Side-chain recognition between a helical minibinder and an Aeromonas DUF4417 protein

The target was a DUF4417 domain-containing protein from Aeromonas, possibly represented here by a single domain.

Target sequence: MRRNLVSDLLVDHFNPSLFAPDDDYEAALWRGLGKWQPGQALHHFVDDYRHEVCFRRPEDGLARALVSPFVVAPDYTVYTDDPEPLAAYNVWRSAVVASFWAAHGVQVVPSVSFHSSFSTYVQPGSVVAVRAPRSADRDSWTVDLLDAVSAVSPGRILVFGRAFDLQIRFPFTFIPLLRTS

Starting minibinder: MEEFREQVKQAYRSMKGSSSLKKQIENIEKIDPEAAKKLREAKDDEEAFVDAFMEFASKLLEQ

The two are predicted to dock like this:
Amino acid sequence: MRRNLVSDLLVDHFNPSLFAPDDDYEAALWRGLGKWQPGQALHHFVDDYRHEVCFRRPEDGLARALVSPFVVAPDYTVYTDDPEPLAAYNVWRSAVVASFWAAHGVQVVPSVSFHSSFSTYVQPGSVVAVRAPRSADRDSWTVDLLDAVSAVSPGRILVFGRAFDLQIRFPFTFIPLLRTS
Amino acid sequence: MEEFREQVKQAYRSMKGSSSLKKQIENIEKIDPEAAKKLREAKDDEEAFVDAFMEFASKLLEQ
Repeated sequence: MRRNLVSDLLVDHFNPSLFAPDDDYEAALWRGLGKWQPGQALHHFVDDYRHEVCFRRPEDGLARALVSPFVVAPDYTVYTDDPEPLAAYNVWRSAVVASFWAAHGVQVVPSVSFHSSFSTYVQPGSVVAVRAPRSADRDSWTVDLLDAVSAVSPGRILVFGRAFDLQIRFPFTFIPLLRTS
Repeated sequence: MEEFREQVKQAYRSMKGSSSLKKQIENIEKIDPEAAKKLREAKDDEEAFVDAFMEFASKLLEQ
């Protein structure tokens, strides 16, 4: 009888309250799932299908996270056109996975979701991470970023990607991504 | 589990002496003070550190 598609390991994390302290994140060697090796910092700015396992089989994601000095939480995509329940679900399950890893001693940086529910899972002052926009999208991305994080008042925003002249009131640092790293 | 142990060895070698390792032990202390104590005592002994970490992690990764 199939009654619950969510792992029992996650049930205590259904109401997340995430916080990442500041640290020397820019000094770390960051890799995406495809190129990551144990001891390197891990980000999930990859296609959703690559980190679906973090929610579906959370023990597998935990094993990688436990041997990473820093982890950016999975980024489950939210589209402007998504029905509100789907958008809320994707924001929520990113936070659930992050909470699960943090509860097991992983230093987890919340991944910004461009949805109003993001700030409800993140404590004020937390460090947060976001993927940098394509050049053509920089202005709209900046507005959307501020909308997503203003209630968090982040201690620093880690922007993964190519640096550009970003004009925002919150502290930030660019962390390079190679093409797909 | 044998592959995971090798991953722990690789991670230890990469993180030894870093602020990241110290912070990770502090985070573990919040949830398992005994594990954190063993890890701290073993911070300069790879085999002892890996053994302590595997003991901690196996409790989390079992079904």

The site on the target comprised a largely nonpolar helical stretch including L62, A63, L66 and V67, a helix end at A103 and H104, and loops bearing D23, P38, G39, P69 and G105. The binder faced it with its first, second and fourth helices. All structures and binding outcomes described here were computer predictions, not measurements.

The first trial made the substitution M15F in binder helix 1, where methionine lay against target G39 and P69. The change was predicted to destabilize the complex severely, and the starting design remained the running best. No reliable binding arrangement emerged, perhaps because a broad, rigid ring could not fit against these loops.

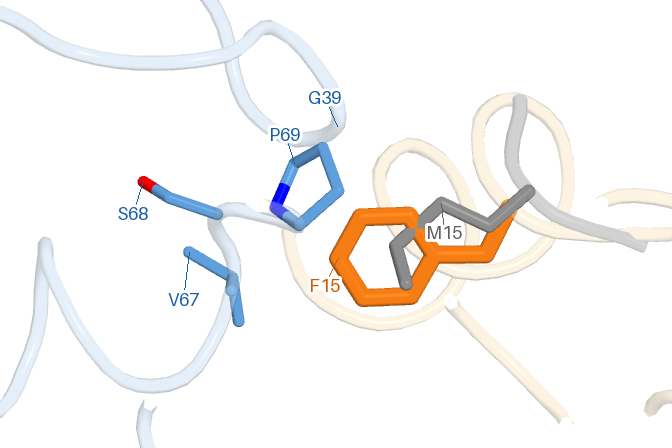
M15F overlaid on the earlier pose near target G39, V67, S68 and P69, with the old side chain gray, the new one orange and target residues blue. Only one of the repeated predictions is pictured each time, with dashes for its possible hydrogen bonds; only those that persist from model to model count as bonds in the text.

The second trial combined S14G, S20D, K23V and L61P. The two serines had only grazed the target's loops, whereas K23 formed a salt bridge with target D23, and L61 rested on target L62, A63 and L66. The calculation strongly disfavored the set and could not place the variant with confidence. Losing the charge pair or putting proline into helix 4 could have been responsible, but neither was tested alone.

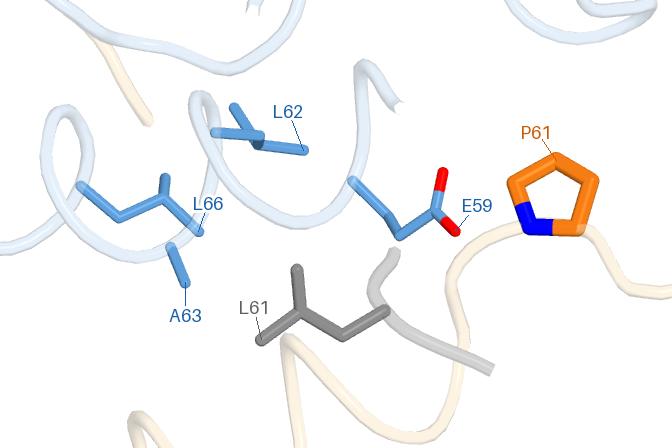
L61P overlaid on the earlier pose beside target E59, L62, A63 and L66.

The third trial introduced F4Y in helix 1, where phenylalanine contacted target A63 and V67. The variant was expected to be a stronger binder and became the running best. Tyrosine stayed against A63 and hydrogen-bonded to its backbone, while binder F53 gained contact with target V67. The hydroxyl probably added a polar anchor without sacrificing the ring's packing.

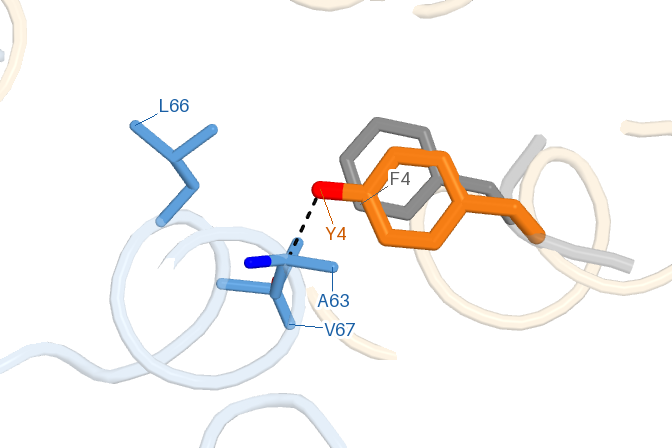
F4Y with target A63, L66 and V67.

The fourth trial applied F56Y in helix 4, to a ring that only brushed target L66 and H104. This was predicted to stabilize the complex and was carried forward with Y4. The tyrosine formed a hydrogen bond to the backbone of H104. Binder S20 also gained contact with target P69 and a bond from its backbone to target Q107, and binder N27 bonded to the backbone of target G105, although F53 lost its V67 contact. The new anchor may have seated helix 2 more closely.

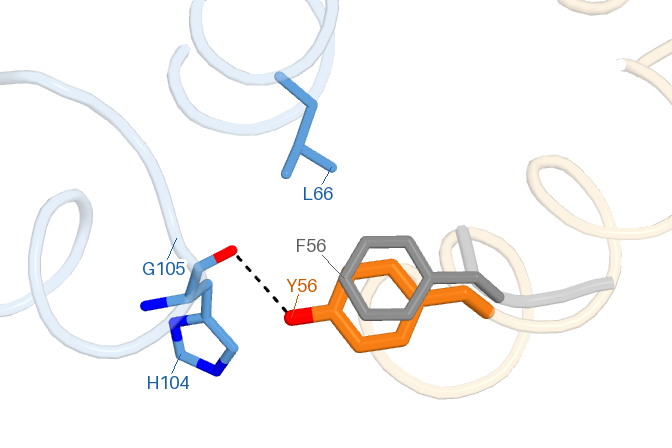
F56Y with target L66, H104 and G105.

The fifth trial brought together Q7E, A11V, I28V and L61K. Binder Q7 had lain on target P38, A11 on P38 and V67, and L61 on E59, L62 and A63, while I28 skimmed H104 and G105. A much weaker binder was expected, and the set was discarded. No dependable complex was modelled. Crowding at position 11 or new charges against nonpolar surface were plausible causes, but could not be separated.

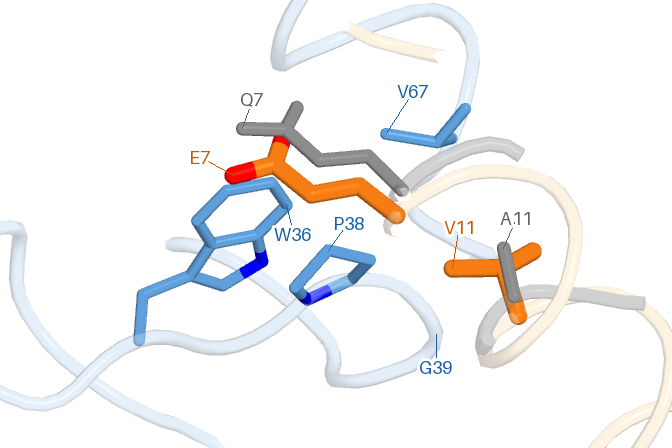
A11V and Q7E overlaid on the earlier pose near target W36, P38, G39 and V67.

In the sixth trial, Y4S replaced the tyrosine that bonded to the backbone of target A63 and, in the running best, packed against A63 and V67. The calculation heavily disfavored it. Serine made no lasting contact with the target, suggesting that a hydroxyl was of little use without the ring that gave it reach and covered nonpolar surface.

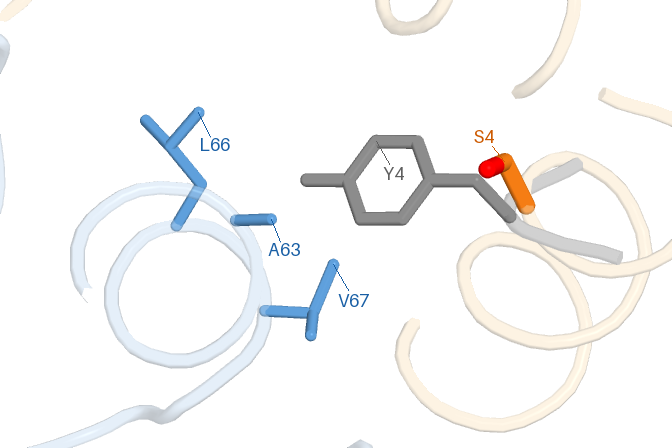
Y4S with target A63, L66 and V67.

The seventh trial examined S14V in helix 1, where serine had lightly touched target G39. Predicted binding was essentially unchanged, and the running best kept its serine. Valine did settle against G39, but this small addition of nonpolar contact apparently counted for little by itself.

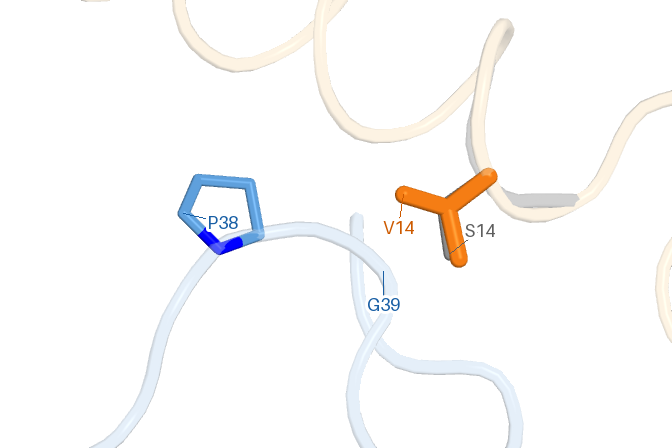
S14V with target P38 and G39.

The eighth trial, Y4E, exchanged the tyrosine lying on target A63 and V67 for glutamate. It was predicted to destabilize the complex greatly. Like serine, glutamate held no steady contact. A carboxylate can neither replace an aromatic face nor ordinarily donate a hydrogen bond to a backbone carbonyl, which probably explained the loss.

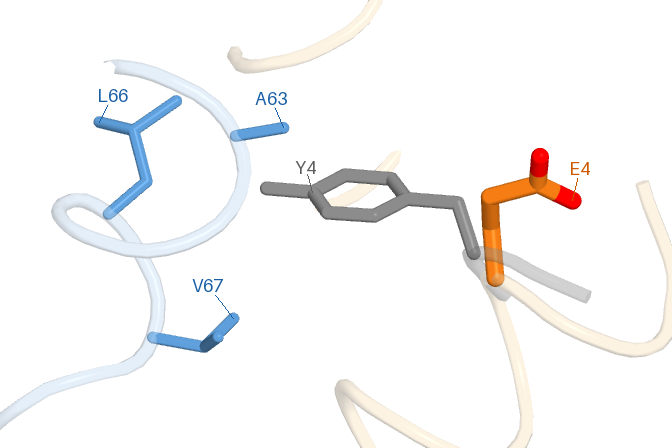
Y4E with target A63, L66 and V67.

In the ninth trial, I31V shortened a helix 2 side chain that rested on target H104. The calculation had no clear preference, so isoleucine stayed. Valine lost that packing and merely grazed target A103, implying that the original contact contributed little.

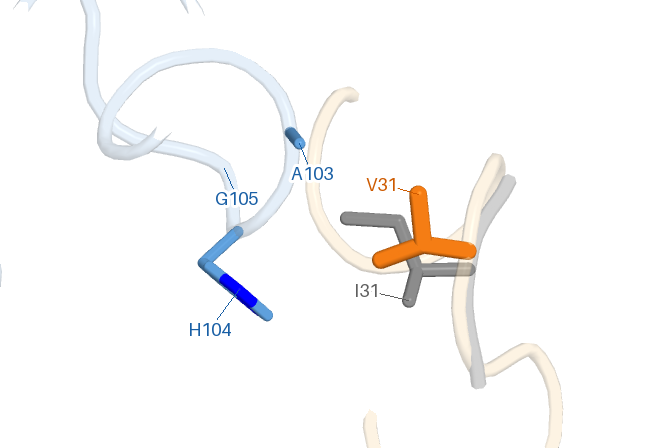
I31V with target A103, H104 and G105.

The tenth trial tested K23H at the binder lysine that paired with target D23. The variant was expected to bind about as well as the running best and was not adopted. Histidine hydrogen-bonded to D23, and binder S14 gained a hydrogen bond to the backbone of target G39. These bonds may have offset the lost salt bridge.

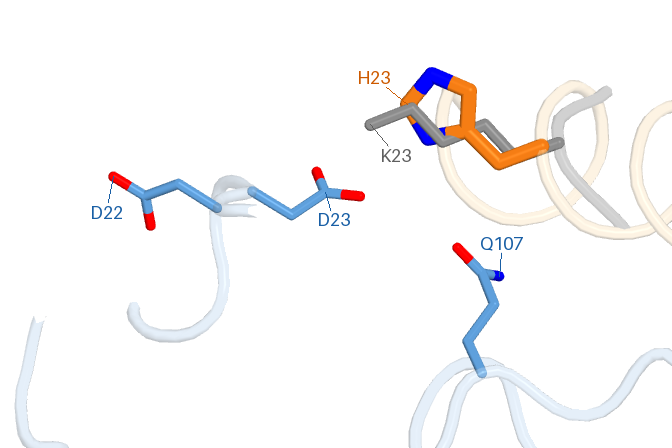
K23H with target D22, D23 and Q107.

The eleventh trial combined S14V, M15I, S19E and L60V. Binder S14 had grazed target G39, M15 had lain on G39 and P69, and L60 on L66 and H104, while S19 had no consistent partner. The calculation favored the combination, and all four substitutions entered the running best. V14 packed against G39, I15 preserved methionine's contacts, and E19 remained unengaged. V60 contacted target L62 and H104, and binder L61 picked up target L66. The compact, branched side chains may have fitted more snugly. Since S14V alone had been neutral, the gain presumably required at least one of the others.

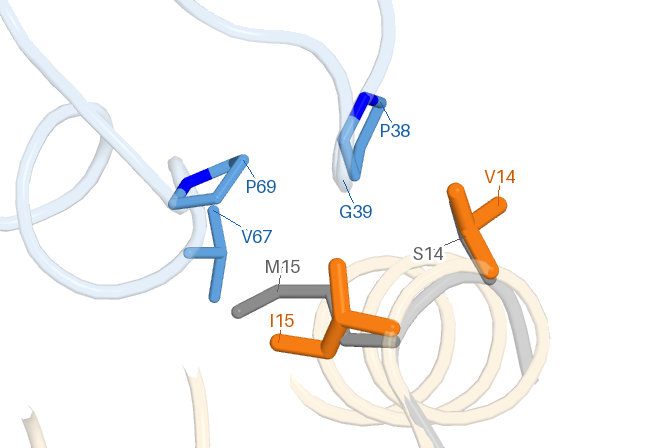
M15I and S14V with target P38, G39, V67 and P69.

The twelfth trial made F53L in helix 4, where the ring lay against target L66. The variant was expected to be a far weaker binder, and no convincing docked arrangement was found. Leucine preserved nonpolar character, so the ring's size or shape probably mattered, whether for covering L66 or for supporting the binder's own fold.

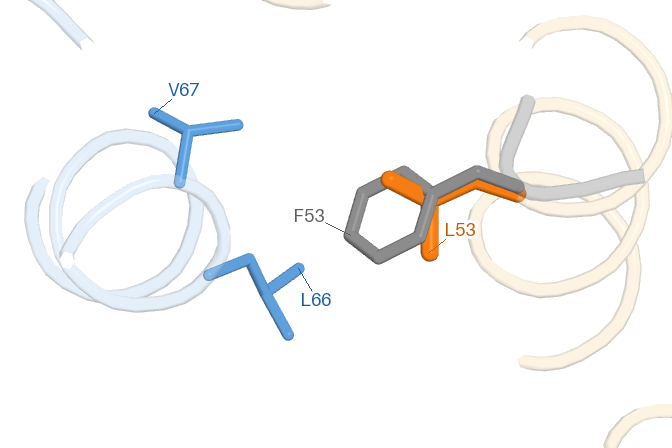
F53L overlaid on the earlier pose beside target L66 and V67.

The thirteenth trial, F53E, put glutamate in place of the same ring on target L66. This was predicted to destabilize the complex sharply, and the binder's placement was again uncertain. Burying a charge there would probably be costly, although the leucine result suggested that losing the ring was damaging enough.

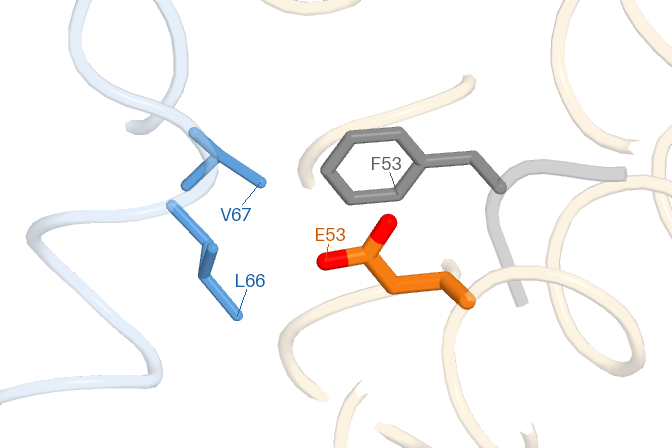
F53E with target L66 and V67.

In the fourteenth trial, Y56F removed the hydroxyl that bonded to the backbone of target H104. The calculation strongly disfavored this reversion and yielded no trustworthy complex. The result supported an anchoring role for that bond. Earlier designs had docked with phenylalanine here, however, and the contacts did not explain why the dependence had grown.

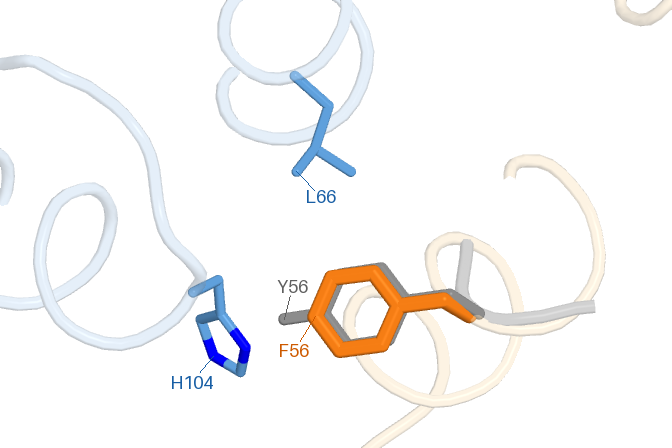
Y56F overlaid on the earlier pose beside target L66 and H104.

The fifteenth trial joined Q10S, I28T, I31K and A57H. Binder Q10 had contacted target P38 and I31 had contacted H104, while I28 brushed H104 and G105, and A57 brushed L66. A much weaker binder was expected, and the set was dropped. The variant had no well-defined position on the target. Polar replacements for the isoleucines or extra bulk near L66 might have interfered, but no single cause was isolated.

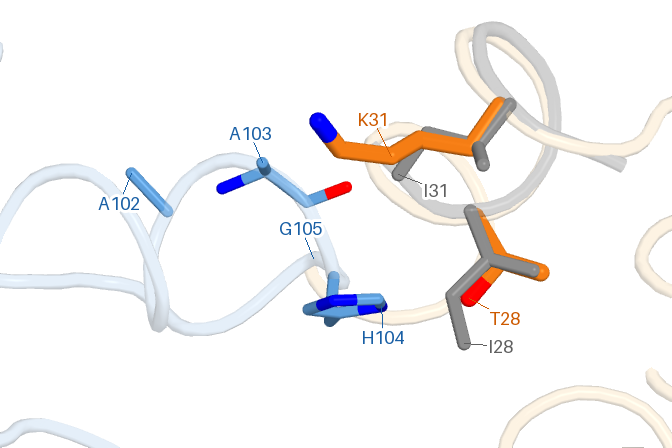
I31K and I28T overlaid on the earlier pose near target A102, A103, H104 and G105.

The best design overall was that of the eleventh trial, carrying F4Y, S14V, M15I, S19E, F56Y and L60V. It was expected to be a far stronger binder than the starting design, and its interface was modelled with confidence.

Final minibinder: MEEYREQVKQAYRVIKGSESLKKQIENIEKIDPEAAKKLREAKDDEEAFVDAFMEYASKVLEQ

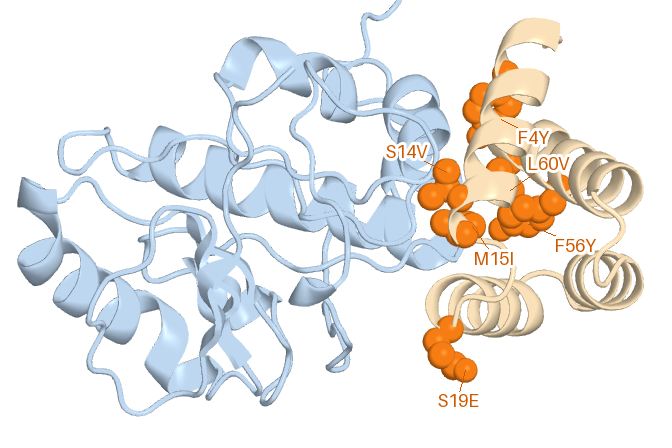
The whole final complex, with the target pale blue, the binder pale orange and side chains differing from the start as orange spheres.

For this target, the predictions favored nonpolar packing flanked by hydrogen bonds to the target's backbone. The clearest preferences were for tyrosines at binder positions 4 and 56, reaching target A63 and H104, and for phenylalanine at 53, over target L66. Aliphatic residues at 60 and 61 completed the cover around target L62 and L66, while A11, V14 and I15 met the surface from P38 and G39 to V67 and P69. Binder Q24 and N27 supplied further bonds to the target's backbone, though neither was varied. Position 23 accepted lysine or histidine opposite target D23, and position 31 accepted isoleucine or valine.

The predictions argued against small polar or acidic residues at position 4, leucine or glutamate at 53, phenylalanine at 15, and removal of the hydroxyl at 56. Proline or lysine at 61 also warranted caution, although each was disfavored only in combination with other substitutions.